Shaping a nanobody against ribulose-phosphate 3-epimerase

A loop proline, its rigid ring surrounded by lysines and aspartates, marks the site studied here on ribulose-phosphate 3-epimerase from Rickettsiales. The binder is a 125-residue nanobody, numbered sequentially rather than by an antibody scheme. Every structure and effect below comes from comparing computed models, not from measurement.

Target sequence: MILISPSLLSANFLNLEKEIILLQDSGADMLHLDIMDGHFVPNLTFGSDMVKAIKDKTKLPLDVHLMINQPENWLKHYANSGADIITIHPESTKHLSRTISQIKELGIKAGVALLPTTNTDILEYILDQIDLILVMSVNPGFGGQKFMDNQLPKIAKLANIILNKNIILAVDGGINNETAKLCVANGANMLISGNYIFSGNYQERIDNLKQAKI

Starting nanobody: QVQLVETGGGLVQTGGSLRLSCKASGRTSEIYLVGWFRQAPGKERDFVAKIHWASPFTTYADSVKGRFTISRDNASNMVYLLMNNLKPEDTAVYYCAAAPRNGRNLLRPEDYDYWGQGTQVTVSS

Predicted complex (target, then binder):
């Protein structure tokens, strides 16, 4: 089964409540929330108060992606705001295993996001602690970028590494009906998509992504 | 008001399987999440698994991962717990529970508003 998590980075923020309701009614499985601090990535988005406001307006689980330095200082804020998954980058903390343990202690699913150049070997000693691996198929910070084909071998390698483990393999960046098929063929089971969904009929676009499993 | 009714409990041998069912009725539009809990004699209710009402997103207790599967059928307002490779320590009364949106991660019994009557599962050697 393929999970679809629309990225609210591409939503109309002046009409966010209606956007969220439409996504929920259009068959989205989760909502992907990109938190950017302007230091880890060259963009700023929103914080835990916005996550709380979104939680109050949807029944969908919240997939929170922390693109912030020293995320260990903020885990309680996002947990209390209603995150169902908190995903961090190894490059954002000196203490990856400890930070993953802190997320799990809050009762939240823990994810690790890999930048396009991040080696999968970073996961070797934490596979039993994590619930999700997020492969970035673009450089994080901005929506509407093109999918990086060189990430397909990384997705396939990770699918093999996590075989028979209860770990979600998610992909974010340049996801459309064509690149979704490539990701699913290489073992992804969760797709994060922004511009593709928001630039067309939401239900039709989400249905197309769910059908990517050939 | 949400009503929950469990079925499918019983006696089973070690290594066996059971499927529990939870039928939701009433104001089911209030439901954010459905969970399964279990209570062994003399113990508190322990979390087993949960599933979102609007999403196939699931969470499992470590003690049941890989053996138990929670699923839902939106058309019939049903939530299922398929229990495989049952062990004597799985013996308990199993409860279905539902919660509206409440801002918590819903791993504790006190996080849930609506409860079924429970169904007994007994695993013998």
């Amino acid at each position: 089964m393929i999970l679809i998590s629309p990225s609210l980075l591409s939503a109309n923020f002046l009409n966010l409540e209606k956007e969220i309701i439409l996504l929920q009614d259009s068959g989205a499985d989760m909502l992907h929330l990109d938190i950017m601090d302007g230091h880890f990535v060259p963009n700023l988005t929103f914080g835990s108060d916005m996550v709380k406001a979104i939680k109050d307006k949807t029944k969908l689980p919240l997939d929170v992606h922390l693109m912030i330095n020293q995320p260990e200082n903020w885990l309680k804020h996002y947990a209390n705001s209603g995150a169902d998954i908190i995903t961090i980058h190894p490059e954002s903390t000196k203490h990856l295993s400890r930070t993953i343990s802190q997320i799990k202690e809050l009762g939240i699913k823990a994810g690790v996001a890999l930048l396009p150049t991040t080696n999968t070997d970073i996961l070797e000693y934490i596979l039993d602690q994590i619930d999700l691996i997020l492969v970035m198929s673009v450089n994080p910070g901005f929506g509407g970028q093109k999918f990086m084909d060189n990430q397909l071998p990384k997705i396939a390698k990770l699918a093999n590494i996590i075989l028979n483990k209860n770990i979600i393999l998610a992909v974010d960046g340049g996801i459309n009906n064509e690149t979704a098929k490539l990701c699913v063929a290489n073992g992804a089971n969760m797709l994060i998509s922004g511009n593709y969904i928001f630039s067309g009929n939401y239900q039709e676009r989400i249905d197309n992504l769910k059908q990517a499993k050939i | 008001q949400v009503q929950l009714v469990e079925t499918g409990g019983g006696l089973v041998q070690t290594g066996g399987s059971l499927r529990l069912s939870c039928k939701a009725s009433g104001r089911t539009s209030e439901i954010y999440l459905v969970g399964w809990f279990r209570q062994a004699p003399g113990k508190e209710r322990d979390f087993v698994a949960k599933i979102h009402w609007a999403s196939p997103f699931t969470t499992y207790a470590d003690s049941v991962k890989g053996r138990f599967t929670i699923s839902r059928d939106n058309a019939s307002n049903m939530v299922y717990l398929l229990m495989n490779n049952l062990k004597p320590e799985d013996t308990a009364v199993y409860y279905c529970a539902a919660a509206p949106r409440n801002g918590r991660n819903l791993l504790r019994p006190e996080d849930y508003d609506y409860w079924g009557q429970g169904t007994q599962v007994t695993v013998s050697s």

That proline is target Pro61, which meets the nanobody's CDR2 loop. CDR1 lies by target Lys59, and CDR3 reaches target Asp56 and Gly107. Each design is made from and compared with the baseline, the best design so far.

Problem 1. In the binder, Glu30 grazes target Lys59, Tyr32 rests on it and hydrogen-bonds to target Lys55, Ser55 bonds to target Asp29's backbone, and Arg101 salt-bridges target Asp56. With E30Y, Y32F, S55D and R101H, is predicted binding stronger or weaker?

Solution. Far weaker, with no reliable placement predicted. Lost polar bonds and repulsion between the new aspartate and target Asp29 may both contribute.

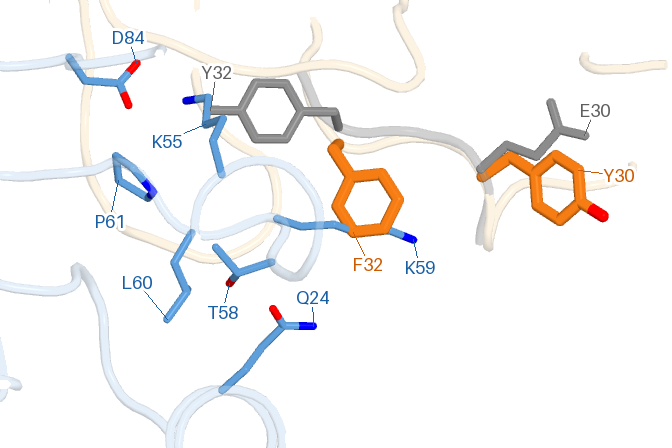
Y32F and E30Y are overlaid on the baseline pose near target Lys55 and Lys59, with old side chains gray, new ones orange and target residues blue. Only one of the repeated predictions is pictured each time, with dashes for its possible hydrogen bonds; a bond that most other predictions lack is treated as absent in the text.

Problem 2. In CDR2, Ser55 hydrogen-bonds to target Asp29, and Thr58 makes a backbone hydrogen bond to target Lys109. Would you expect S55G and T58L to destabilise the complex?

Solution. Yes, probably severely, and the binder's position becomes uncertain. Glycine lacks serine's hydroxyl and may loosen the loop, though leucine could share the blame.

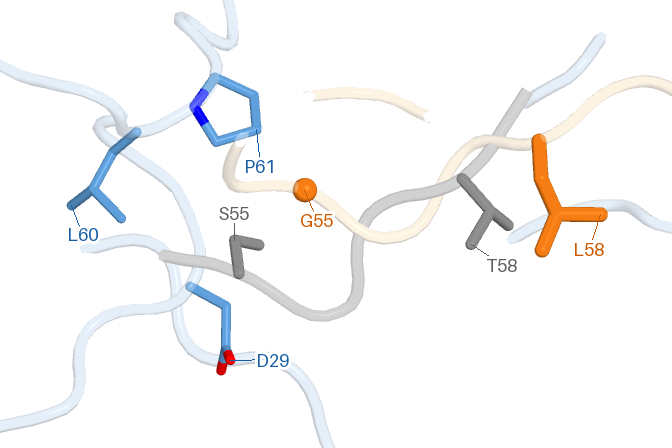
S55G and T58L appear with target Asp29, Leu60 and Pro61.

Problem 3. T58I and R101G replace the binder's partners for target Lys109 and Asp56, respectively. Please say whether they should improve or spoil binding.

Solution. They are predicted to spoil it badly, leaving no convincing complex. Losing the salt bridge is a plausible cause, but so is a larger, nonpolar residue at binder position 58.

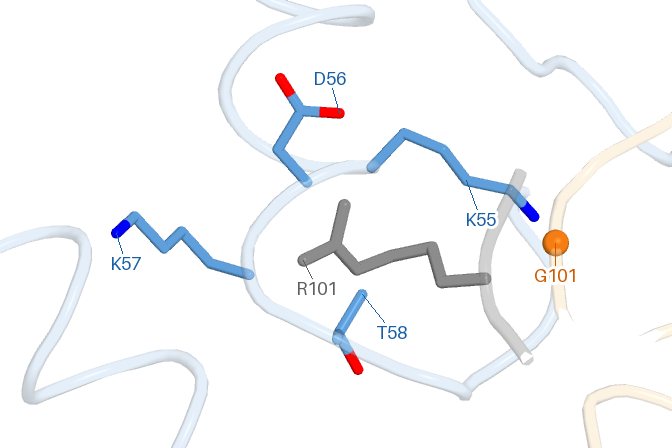
R101G is shown with target Lys55, Asp56 and Lys57.

Problem 4. Binder Ser29 makes a backbone hydrogen bond to target Lys59, and binder Tyr32 touches target Lys55 and Lys59. In CDR3, Gly103 brushes target Asn80 and Leu107 covers target Gly107. Do S29K, Y32K, G103F and L107N suggest a stronger binder or a weaker one?

Solution. A much weaker one in the model, with no dependable contacts. The added lysines may be repelled by the target's own.

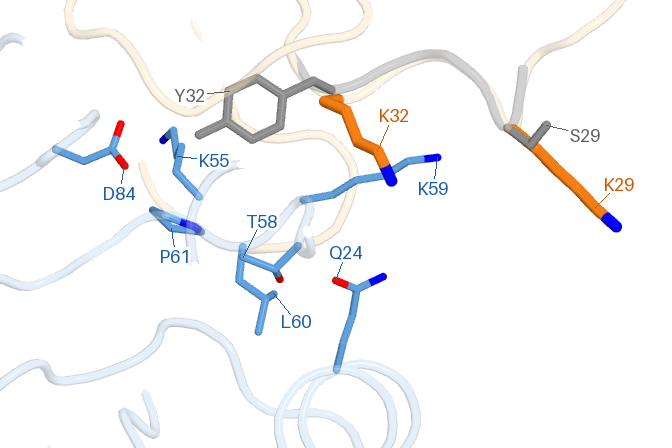
Y32K and S29K are overlaid on the baseline pose beside target Lys55 and Lys59.

Problem 5. Binder Phe57 nestles among target Met30, Pro61, Ile85 and Lys109. Binder Ser29 and Glu30 adjoin target Lys59, while binder Asn105 skims target Leu106 and Gly107. Would you expect S29W, E30H, F57Y and N105T to destabilise the complex?

Solution. Yes, a large loss of stability is predicted, and no clear pose emerges. Tyrosine's hydroxyl may sit poorly in that mostly nonpolar patch, although its effect is not isolated.

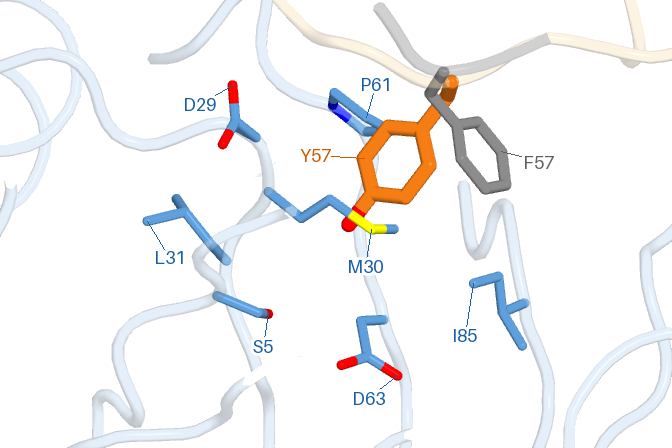
F57Y is overlaid on the baseline pose among target Met30, Pro61 and Ile85.

Problem 6. F57M, T58Y and T59F change binder residues touching target Lys109, and R101I changes the partner of target Asp56. Could you say whether they are likely to improve or spoil binding?

Solution. Predicted binding suffers greatly, and the docking is unreliable. Losing both the phenyl ring and the salt bridge may be responsible. The starting nanobody remains the baseline.

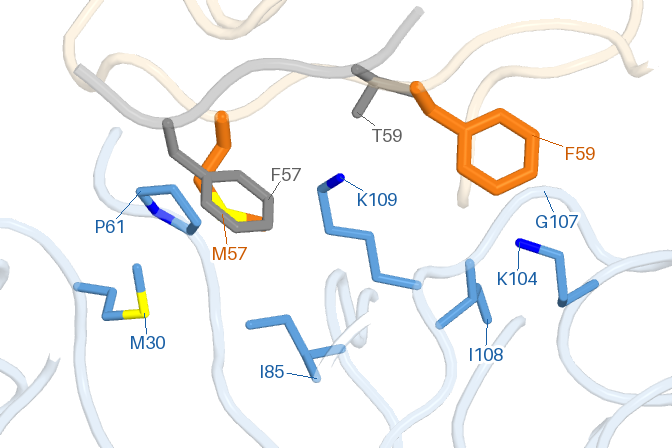
F57M and T59F appear with target Met30, Pro61, Ile85 and Lys109.

Problem 7. Binder Ala54 only just reaches target Ala28, Lys59 and Leu60, and binder Arg104 has no lasting contact. Which better describes the A54V, R104P design: a stronger predicted binder or a weaker one?

Solution. A stronger one by prediction, and both substitutions join the baseline. Binder Val54 presses against target Lys59 and Leu60, while binder Pro104 grazes target Ala79. Valine's extra methyl groups may fill spare room, and proline may stiffen CDR3 while removing positive charge near a lysine-rich surface.

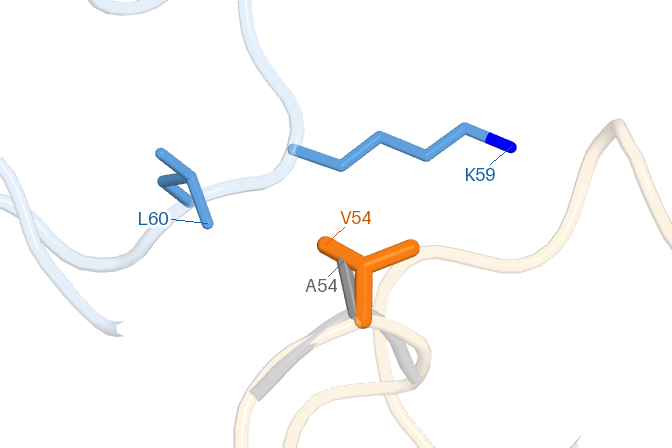
A54V is shown beside target Lys59 and Leu60.

Problem 8. Binder Tyr32 now simply leans on target Lys59, and binder His52 on target Pro61. Would you expect Y32P and H52Y to destabilise the complex?

Solution. No, it is likely much more stable, and both are carried forward. Binder Tyr52 hydrogen-bonds to target Lys55 and Asp84 and lies along target Lys59, Leu60 and Pro61. Binder Pro32 keeps the Lys59 contact. In CDR3, Asn102 gains a bond to target Leu60's backbone, and Pro104 meets target Asn80. Tyrosine apparently reaches polar partners that histidine cannot, perhaps helped by the smaller residue in CDR1.

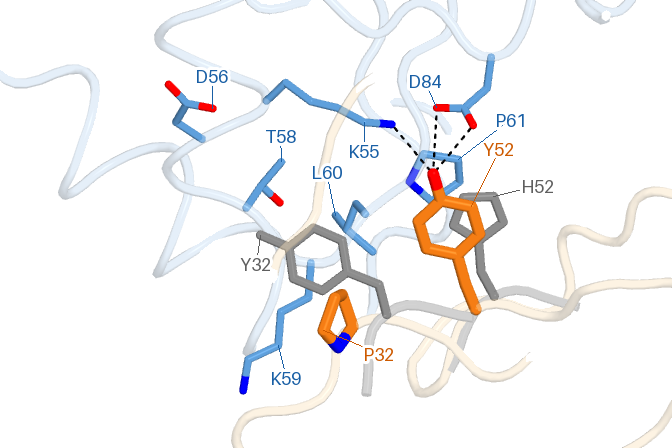
H52Y and Y32P appear with target Lys55, Lys59, Pro61 and Asp84.

Problem 9. Binder Glu30 and Pro32 lie by target Lys59, binder Tyr52 bridges target Lys55 and Asp84, and binder Ser55 bonds to target Asp29. Please judge whether E30L, P32L, Y52W and S55E should improve or spoil binding.

Solution. They are expected to spoil it severely, with no trustworthy pose. Tryptophan probably cannot reproduce the hydroxyl's bonds, and glutamate may repel target Asp29.

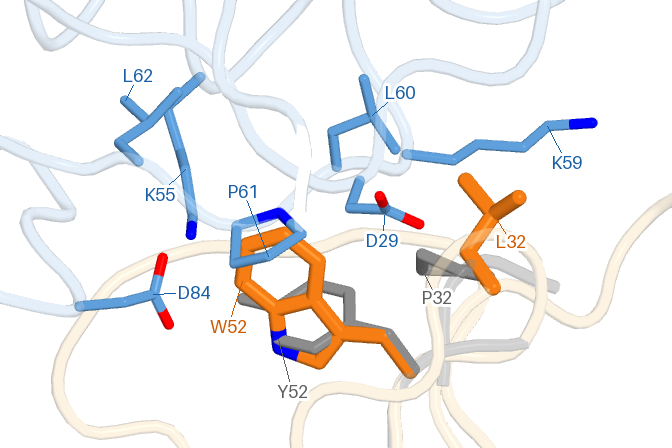
Y52W and P32L are overlaid on the baseline pose near target Lys55, Lys59 and Asp84.

Problem 10. Binder Tyr52 and Asn102 both hydrogen-bond to target Lys55, and the asparagine also bonds to the target backbone at Thr58 and Leu60. Do Y52F and N102H make a stronger predicted binder or a weaker one?

Solution. A far weaker one, as modelled. Binder Phe52 still contacts target Leu60, Pro61 and Asp84, and binder His102 brushes target Lys55, but neither forms hydrogen bonds. This suggests that ring packing cannot replace the polar network, though the two losses cannot be separated.

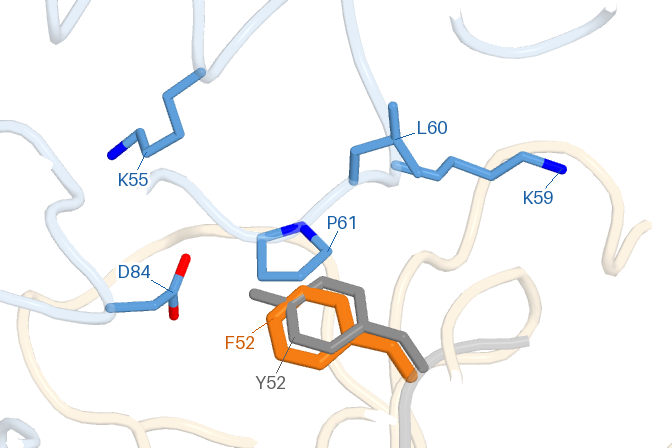
Y52F is shown with target Lys55, Pro61 and Asp84.

Problem 11. Binder Ser29 and Ser55 bond to target Lys59 and Asp29, respectively, while binder Tyr52 and Asn102 share target Lys55. Would you expect S29E, Y52W, S55A and N102Y to destabilise the complex?

Solution. Yes, it is likely much less stable, and the binder docks differently. Its Trp52 lies against target Pro61, Asp84, Ile85 and Lys109, its Tyr102 meets Pro61, its Ala55 makes only glancing contacts, and its Glu29 has no steady partner. The lost hydrogen bonds may be what specifies the baseline orientation.

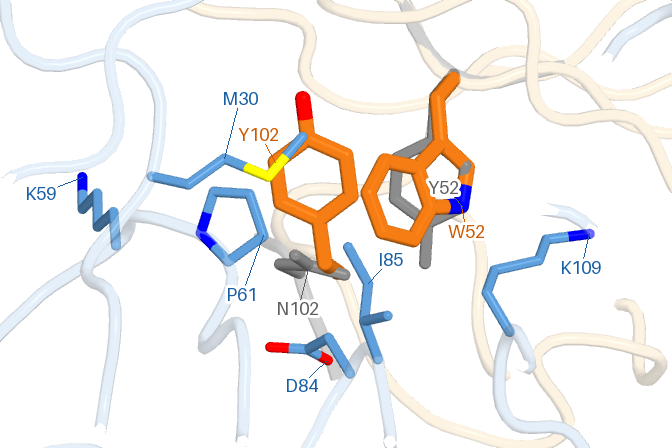
Y52W and N102Y appear near target Pro61, Asp84 and Ile85, with the old binder laid onto the new pose.

Problem 12. Y52A replaces the binder's link to target Lys55 and Asp84, and L107F its contact with target Gly107. Could you say whether they should improve or spoil binding?

Solution. Computed binding falls sharply, and no placement is convincing. Alanine probably leaves a gap where the ring sat, and phenylalanine may add crowding.

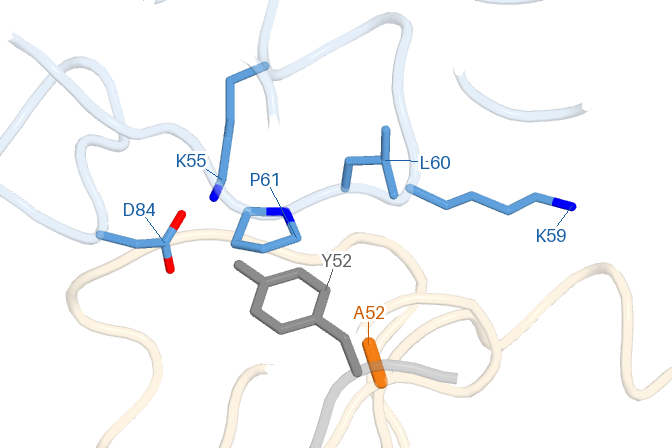
Y52A is overlaid on the baseline pose with target Lys55, Pro61 and Asp84.

Problem 13. In the binder, Glu30 grazes target Lys59, Pro32 rests on it, Leu33 has no steady partner, and Asn105 skims target Leu106. With E30D, P32I, L33V and N105A, is predicted binding stronger or weaker?

Solution. Stronger in the model, so all four enter the baseline. Binder Ile32 still rests on target Lys59, and the other three make no lasting contact. The contacts do not explain the gain.

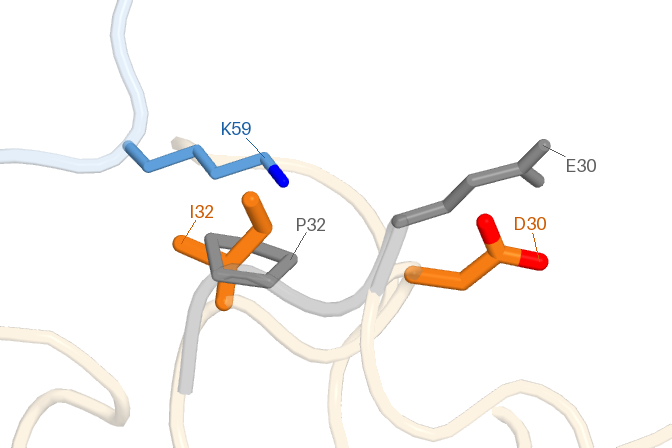
P32I and E30D are shown with target Lys59.

Problem 14. Binder Pro56 touches target Met1, Leu3 and Asp29, and binder Phe57 covers the patch around target Ile85. In CDR3, Asn102 bonds to target Lys55, which Gly103 brushes. Would you expect P56R, F57T, N102H and G103D to destabilise the complex?

Solution. Yes, probably greatly, and the pose becomes uncertain. Nonpolar packing and hydrogen bonds are plausibly lost together.

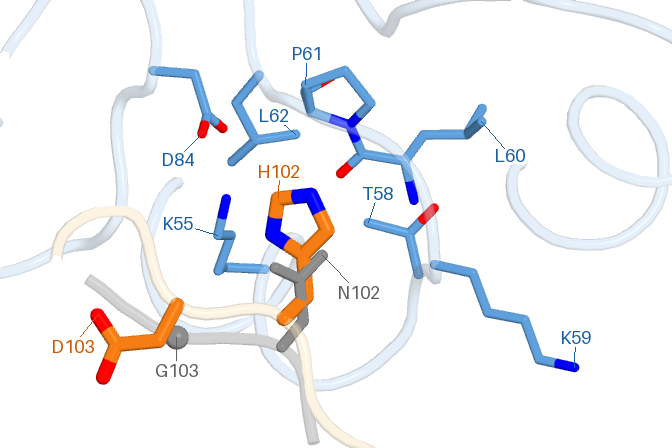
N102H and G103D are overlaid on the baseline pose near target Lys55, Thr58 and Leu60.

Problem 15. Binder Ser29 has its backbone bond to target Lys59, and binder Thr59 now only skims target Lys109. Please say whether S29T and T59Q should improve or spoil binding.

Solution. They seem to do neither in the prediction, so the baseline stands. Binder Thr29 keeps the backbone bond. Binder Gln59 lies against target Lys109 and bonds to target Gly107's backbone, while framework Lys65 gains a salt bridge to target Asp131. These polar contacts may only repay the cost of displacing water.

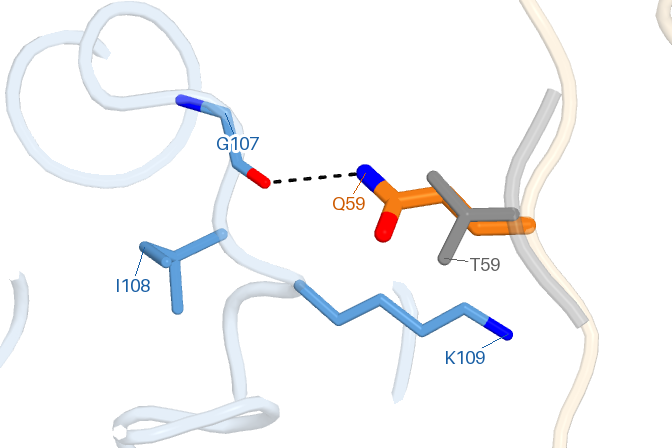
T59Q appears with target Gly107, Ile108 and Lys109.

Problem 16. Binder Val54 presses on target Lys59, and binder Gly103 lightly touches target Lys55 and Gly82. Do V54G and G103A give a stronger predicted binder or a weaker one?

Solution. A much weaker one by prediction, so neither is kept. Binder Gly54 scarcely reaches target Ala28 and Leu60, and binder Ala103 grazes target Lys55, although binder Pro104 gains contact with target Gly82. Lost valine packing is a likely cause, but CDR3 may also need its glycine.

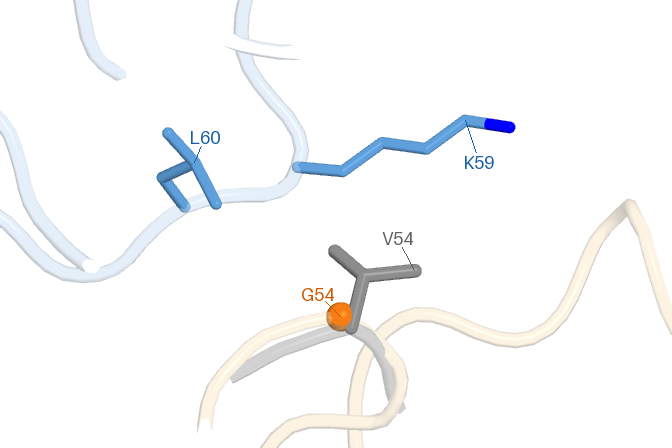
V54G is shown beside target Lys59 and Leu60.

The best design overall comes from Problem 13. It carries E30D, Y32I, L33V, H52Y, A54V, R104P and N105A, and is predicted to bind far better than the start, through a confidently modelled interface.

Final nanobody: QVQLVETGGGLVQTGGSLRLSCKASGRTSDIIVVGWFRQAPGKERDFVAKIYWVSPFTTYADSVKGRFTISRDNASNMVYLLMNNLKPEDTAVYYCAAAPRNGPALLRPEDYDYWGQGTQVTVSS

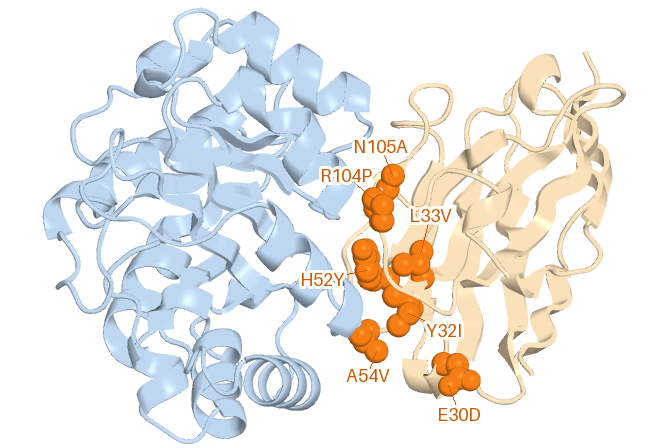
The final complex shows the target in pale blue and the binder in pale orange, with side chains that differ from the start as orange spheres.

The predictions favour an interface carried by CDR2 around target Pro61. In the binder, they favour Tyr52, whose ring packs while its hydroxyl reaches target Lys55 and Asp84; nonpolar Val54, Pro56 and Phe57; and small, polar Ser55 facing target Asp29. CDR3 supplies hydrogen bonds through Asn102 and packing through Pro104 and Leu107. Binder Ser29 and Thr58 add backbone bonds, and proline or isoleucine at binder position 32 can rest on target Lys59.

The predictions disfavour designs that remove the hydrogen bonds of binder Tyr52 and Asn102, shrink binder positions 54 or 57, put an acid at binder position 55, or add lysines to CDR1. Designs replacing binder Arg101 also fare poorly, although it is not among the final design's main contacts. Because every design changes several residues, these preferences are inferred from combinations.